# Shaping a minibinder against a DUF523 domain-containing protein

The target sequence, from a DUF523 domain-containing protein: MNILVSACLLGVCCRYDGQSKPNHNILNLIKTHNLIPICPEQLGGLETPRLPAEMQNDKVIRKDGKDVTFEYNKGATEALKIAKLFDCKIAILKEKSPSCGYKEVYDGSFSKKLIPKQGVTALLLEKNGIKVIGENSLEFLK

The starting 74-residue minibinder: MSLEEFVKIFLEDSEKAKKEVLELARRKGKSPARVKDIKNWVDFLINIKDDLSEEQLKVHARKTMDFILKLIKG

Backbone model:
Amino acid sequence: MNILVSACLLGVCCRYDGQSKPNHNILNLIKTHNLIPICPEQLGGLETPRLPAEMQNDKVIRKDGKDVTFEYNKGATEALKIAKLFDCKIAILKEKSPSCGYKEVYDGSFSKKLIPKQGVTALLLEKNGIKVIGENSLEFLK
Amino acid sequence: MSLEEFVKIFLEDSEKAKKEVLELARRKGKSPARVKDIKNWVDFLINIKDDLSEEQLKVHARKTMDFILKLIKG
């Protein structure tokens, strides 16, 4: 089974701050599953490091006010192409990310306040029949 | 450099494969920051190679290089 995975969870230093968030339970899956690492923000043309961004209504806005919605949408589209290429039925995406958050994202105030909403990539993948879970909900792997 | 060429070179000499893919990125006019992004993706592959069988490593090297080529082309 091919599983799409946010690359920072596998130890790739692709987060906005240049760090990774390696997750040992996900890393152990590399021995038994085909993990397809992706970073939608990089696929959309954003570099590392970069200023953090949050969702504001239908847009993704950087902390300095720059609108990066186009880059986020491009990255989501490219991530979906990869998921289709490798026939991924499940994606494990980084929680709370404005691209990858599957159940909640920050509210755009840059004050660490969460709202129930999907990130740009997570929403697109689910609309296309790909199950999206987070790093803290691995019990939903079948 | 093709995906299949990268995988072959990486299995034989991962540092050579790294140097060649970074040179490709520079020739394609990618910024130093994007070249560093690509370096970090290759370093991920190098960091896991000893934990995998040769067959598993071929699979993951192919998938990682496919992503890297998208960063170079996009």
């Amino acid at each position: 089974m091919n599983i799409l995975v946010s690359a920072c969870l596998l130890g790739v230093c692709c987060r906005y701050d240049g760090q990774s968030k390696p997750n040992h339970n996900i890393l152990n899956l590399i021995k038994t599953h085909n993990l397809i690492p992706i970073c939608p923000e990089q696929l959309g043309g954003l570099e590392t490091p970069r200023l953090p961004a949050e969702m504001q209504n239908d847009k993704v806005i950087r902390k300095d006010g720059k609108d990066v919605t186009f880059e986020y949408n491009k990255g989501a589209t490219e991530a979906l192409k990869i998921a289709k290429l490798f026939d991924c039925k499940i994606a494990i995406l980084k929680e709370k990310s404005p691209s990858c958050g599957y159940k909640e994202v920050y509210d755009g105030s840059f004050s660490k306040k969460l709202i129930p909403k999907q990130g740009v990539t997570a929403l697109l993948l689910e609309k296309n029949g790909i199950k999206v879970i987070g790093e803290n909900s691995l019990e939903f792997l079948k | 450099m093709s995906l299949e060429e990268f995988v072959k070179i990486f299995l034989e000499d991962s540092e050579k494969a790294k140097k060649e893919v970074l040179e490709l990125a520079r020739r394609k006019g990618k910024s130093p920051a994007r070249v560093k992004d690509i370096k970090n993706w290759v370093d991920f592959l190098i960091n896991i190679k000893d934990d995998l069988s040769e067959e598993q490593l071929k699979v993951h090297a192919r998938k990682t290089m496919d992503f890297i080529l998208k960063l170079i082309k996009g």

The site combines nonpolar target residues, including V12, I30, I38 and L43, with polar ones such as N34, Q42 and T48. The binder meets it mainly through helices 3 and 4. Nothing here is measured in the laboratory; all structures and outcomes are computed. Each round mutates the current lead, initially the starting design, and is judged against it.

## Round 1

What happens with W41E, where the helix 3 tryptophan lies against target A7, V12, P37 and I38 and hydrogen-bonds to Q42?

The modelled interaction gets far weaker, and no reliable bound arrangement emerges. Glutamate probably leaves this nonpolar patch uncovered while bringing an unpartnered charge to it.

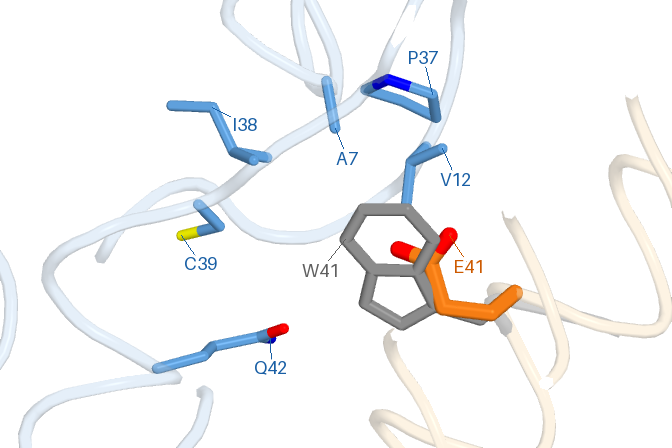
W41E laid onto the earlier pose, with the old side chain gray, the new one orange, and target residues including V12, I38 and Q42 blue. Here and below, any dashes link polar atoms that lie close in one sampled model; only those that persist from model to model count as bonds in the text.

## Round 2

Binder N40, on helix 3, only grazes target V12 and C13, so what does N40R do?

Predicted affinity is essentially unchanged, and asparagine stays. Arginine contacts target C13 and T48 and hydrogen-bonds to the C13 backbone, but immobilizing a long side chain may cancel the gain.

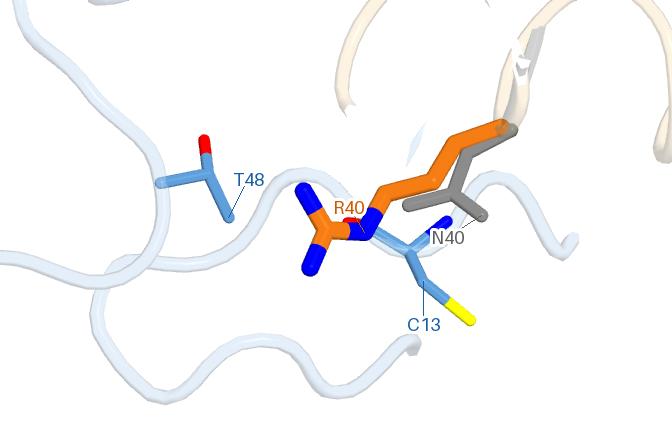
N40R beside target C13 and T48.

## Round 3

What comes of G74Q, at a terminal loop residue with no steady target contact?

It is computed to be favorable and joins the current lead. Glutamine hydrogen-bonds to the backbone of target Q42 and L43, plausibly anchoring the binder's tail. Binder K63 also gains a bond to the target L35 backbone.

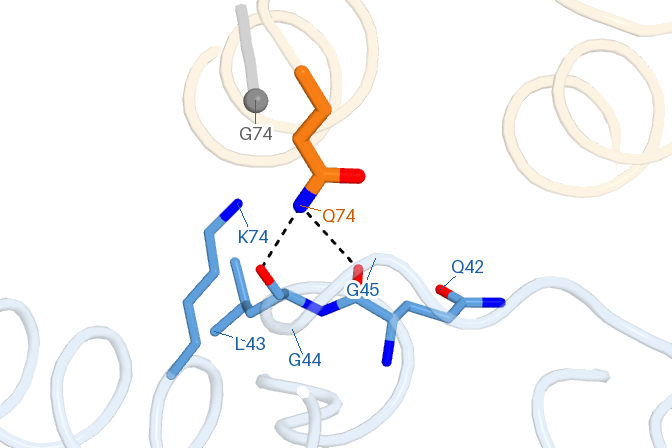
G74Q with target Q42, L43, G44 and G45.

## Round 4

Binder L71, on helix 4, rests against target Q42; how does L71H fare?

Affinity is expected to fall sharply, and the binder cannot be placed with confidence. A rigid, polar ring may fit poorly in the space leucine occupies.

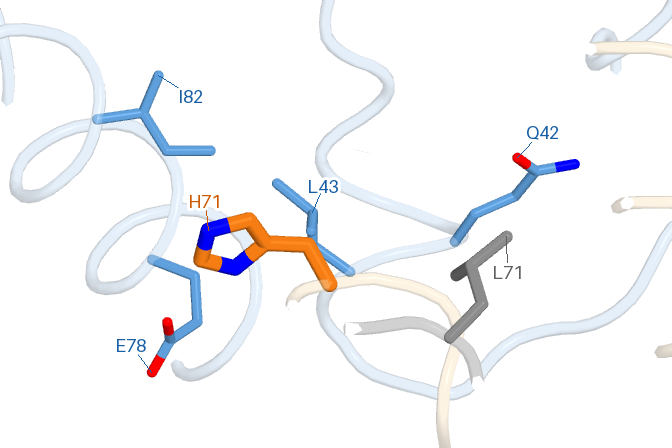
L71H laid onto the earlier pose, near target Q42, L43, E78 and I82.

## Round 5

What does R34Q do to a helix 3 position that hydrogen-bonds to the backbone of target L46?

The mutation is computed to be highly unfavorable, leaving the complex's geometry uncertain. Glutamine can also donate hydrogen bonds, so arginine's reach or positive charge is probably what matters.

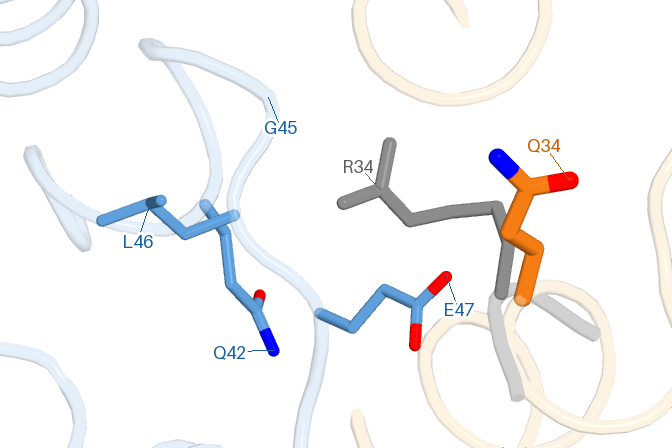
R34Q near target Q42, G45, L46 and E47.

## Round 6

Binder Q74 bonds to the backbone of target Q42 and L43; what if Q74N shortens it by one carbon?

The modelled interaction gets weaker. Asparagine keeps only the L43 bond, suggesting that reach matters. Binder D37 also loses contacts with target T48, as does binder N40 with target C13.

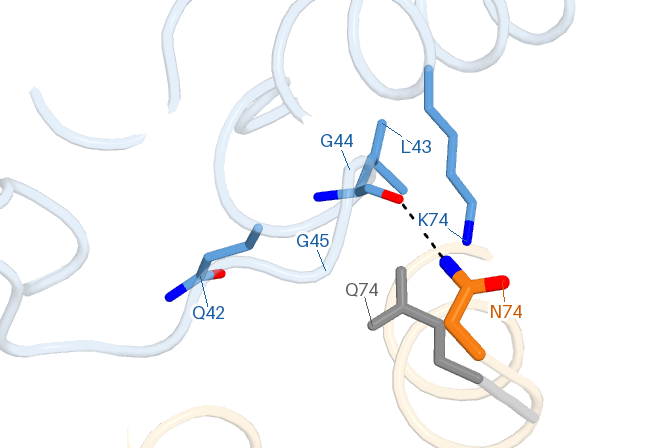
Q74N alongside target Q42, L43 and K74.

## Round 7

How does F67R affect helix 4, whose phenylalanine sits against target I38, C39 and L43?

It is expected to reduce affinity greatly, and no dependable placement results. This hydrophobic patch likely offers a charged group nothing in exchange for the water it must shed.

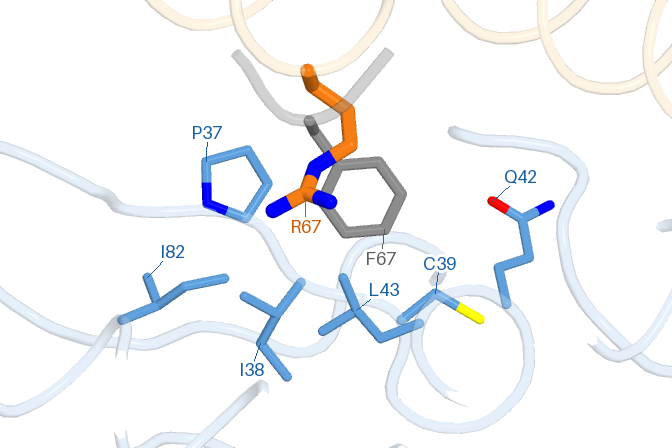
F67R among target I38, C39 and L43.

## Round 8

What about L71Q, which puts an amide where the binder's leucine touches target Q42?

The modelled interaction becomes much weaker, with no trustworthy binding geometry. Together with histidine, this suggests the position needs a nonpolar side chain, even though its target neighbor is polar.

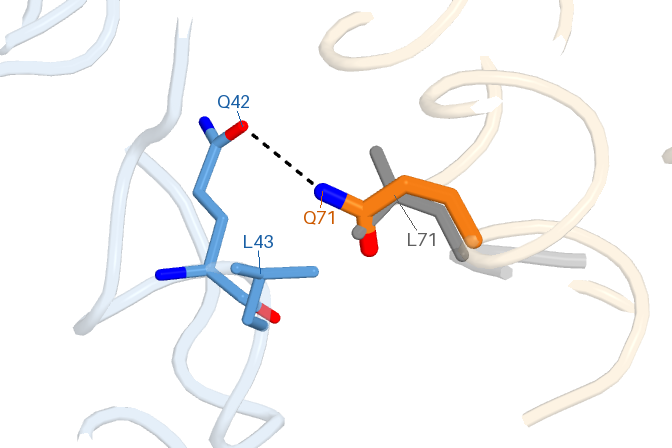
L71Q next to target Q42 and L43.

## Round 9

What follows from Q74A, at the binder glutamine that bonds to the backbone of target Q42 and L43?

It is computed to be unfavorable. Alanine merely brushes target L43 and K74, and binder D37 loses its packing against target T48. The likely cause is that a methyl group cannot replace the amide's hydrogen bonds.

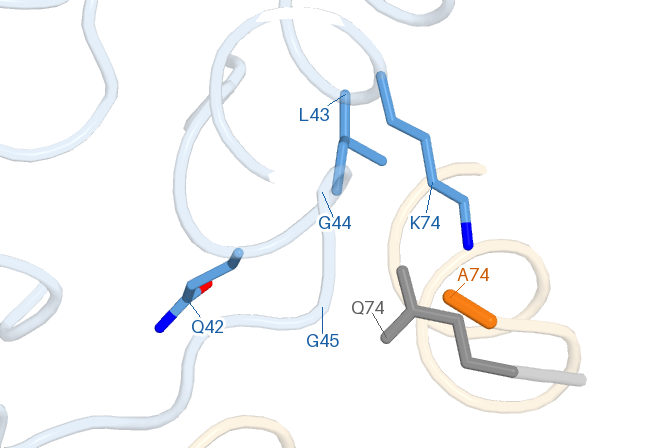
Q74A with target Q42, L43 and K74.

## Round 10

Binder loop residue L52 leans on target I30; does L52I change anything?

The swap is computed to be about neutral and is not kept. Isoleucine still touches target I30, now joined by binder I48. Losses between binder D37 and target T48, and between binder K63 and target L35, may offset that addition.

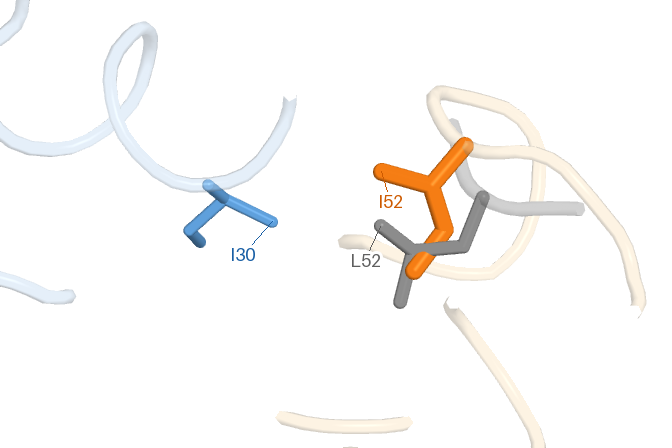
L52I beside target I30.

## Round 11

Binder K63, on helix 4, touches target I36 and hydrogen-bonds to N34 and the L35 backbone; where does K63N lead?

The modelled interaction gets far stronger, making this the current lead. Asparagine keeps both bonds, perhaps at less cost than a flexible, charged lysine, though the I36 contact goes. Elsewhere, binder R34 and H60 gain bonds to the backbone of target Q42 and I30, respectively, which may contribute.

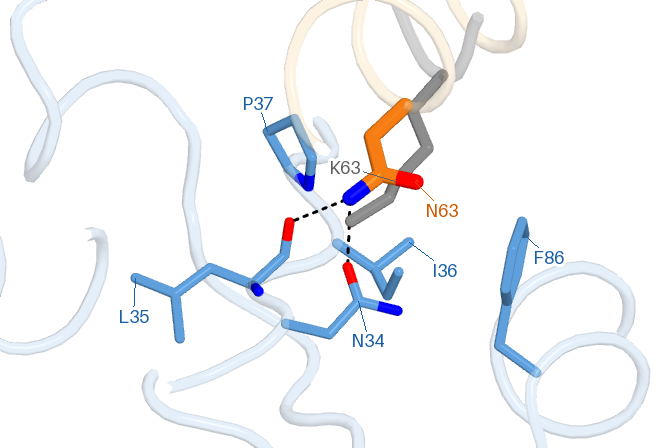
K63N with target N34, L35 and I36.

## Round 12

What does F67L do where the binder's aromatic ring covers target I38, C39 and L43?

It is expected to reduce affinity, so phenylalanine remains. Leucine holds I38 and L43 but misses C39, while binder L52 and L71 pick up contacts. Its shorter, branched shape may fill the patch less well.

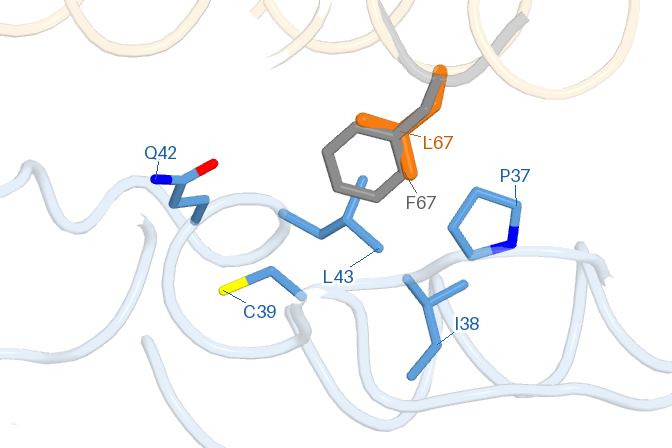
F67L near target I38, C39 and L43.

## Round 13

Binder Q74 now bonds only to the target L43 backbone; what is the effect of Q74E?

The mutation is computed to be strongly unfavorable. Glutamate forms a salt bridge with target K74 but lies close to target E78 and cannot donate the amide's hydrogen bond. Repulsion and the lost bond probably outweigh the ion pair.

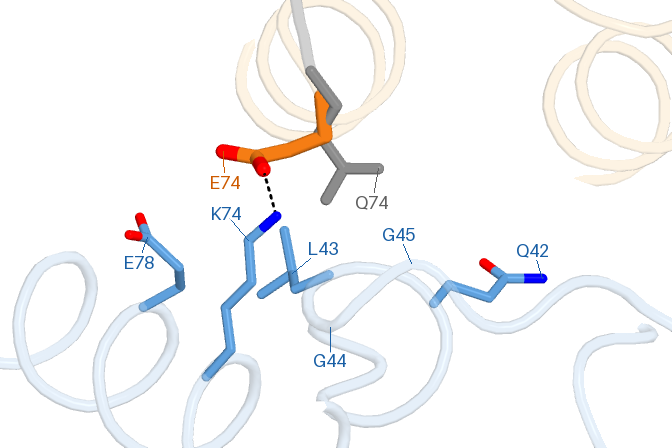
Q74E with target L43, K74 and E78.

## Round 14

How does V59R fare at a helix 4 valine that touches target N34?

It is expected to enhance affinity and is carried forward. Arginine also touches N34, and binder L52 gains contact with target I30. A long polar side chain may suit this spot, but the contacts offer no clear explanation.

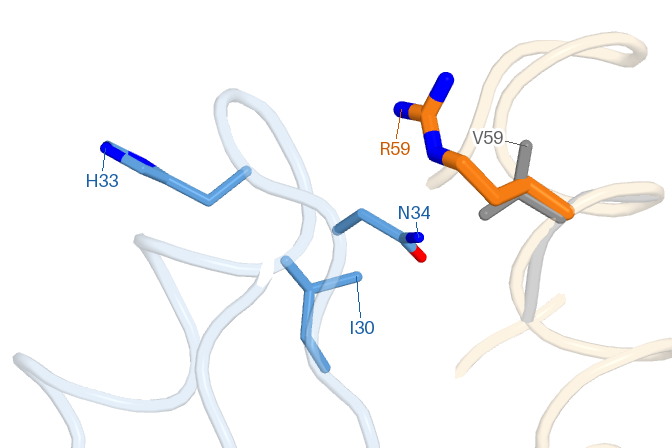
V59R near target I30, H33 and N34.

## Round 15

Binder H60, on helix 4, contacts target I30, N34 and L35 and bonds to the I30 backbone; what happens with H60L?

The modelled interaction gets stronger, and the mutation enters the current lead. Leucine only skims I30 and L35, so its own contacts do not explain this. The binder may settle differently: its F44, Q56 and N63 gain packing against target G11, I30 and I36, respectively, while its Q56 leaves target K31 and its R59 leaves target N34.

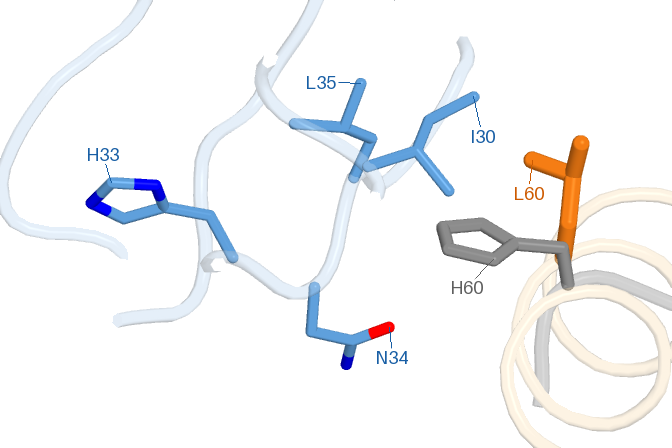
H60L beside target I30, H33, N34 and L35.

## Round 16

What results from F67M, at the binder ring lying on target I38, C39 and L43?

Predicted affinity holds about level, and phenylalanine is retained. Methionine contacts I38 and L43, and binder Q74 gains packing against L43. Like leucine, it misses C39, so that loss alone cannot explain round 12. Its flexibility may allow a better fit, although the two mutations are made in different leads.

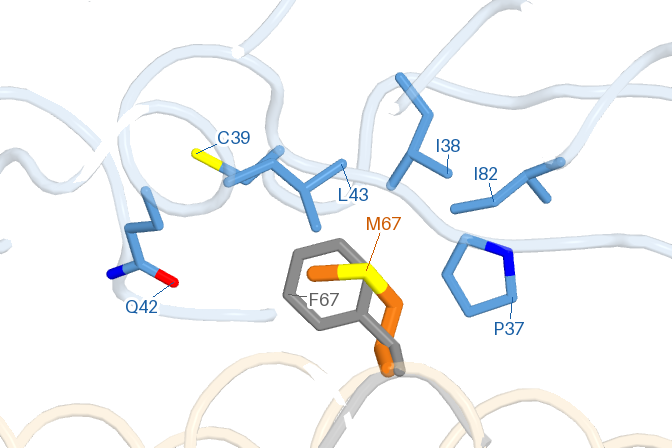
F67M among target I38, C39 and L43.

## Which design comes out on top?

The round 15 design, carrying V59R/H60L/K63N/G74Q, has a confidently predicted interface and a far stronger modelled interaction than the start.

Its sequence: MSLEEFVKIFLEDSEKAKKEVLELARRKGKSPARVKDIKNWVDFLINIKDDLSEEQLKRLARNTMDFILKLIKQ

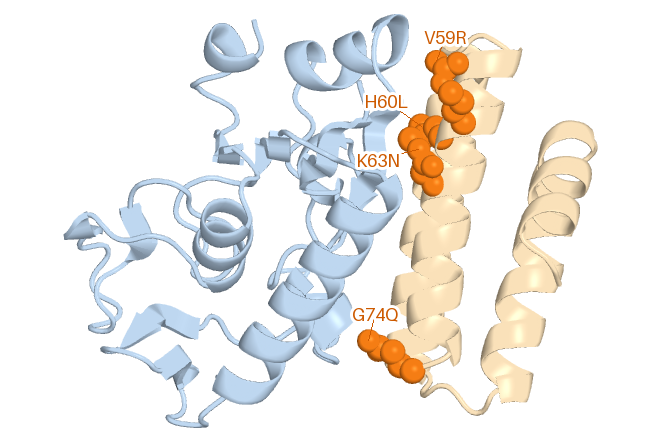
The final complex, with the target pale blue, the binder pale orange and side chains that differ from the start as orange spheres.

## What does this target want from a binder?

The predictions favor a hydrophobic center: binder W41 over target A7, V12, P37 and I38, phenylalanine or methionine at binder 67 over target I38 and L43, and binder L71 against target Q42.

Around it, they favor hydrogen-bond donors of suitable length facing the target backbone: binder R34 to target Q42 and L46, binder N63 to target L35, and binder Q74 to target L43. Binder R59 and L60 are also preferred, for less certain reasons.

They disfavor charge in the center, as with glutamate at binder 41 or arginine at 67, along with leucine at 67, polar residues at 71, glutamine at 34, and shorter or acidic side chains at 74. An added hydrogen bond or salt bridge does not by itself ensure higher predicted affinity.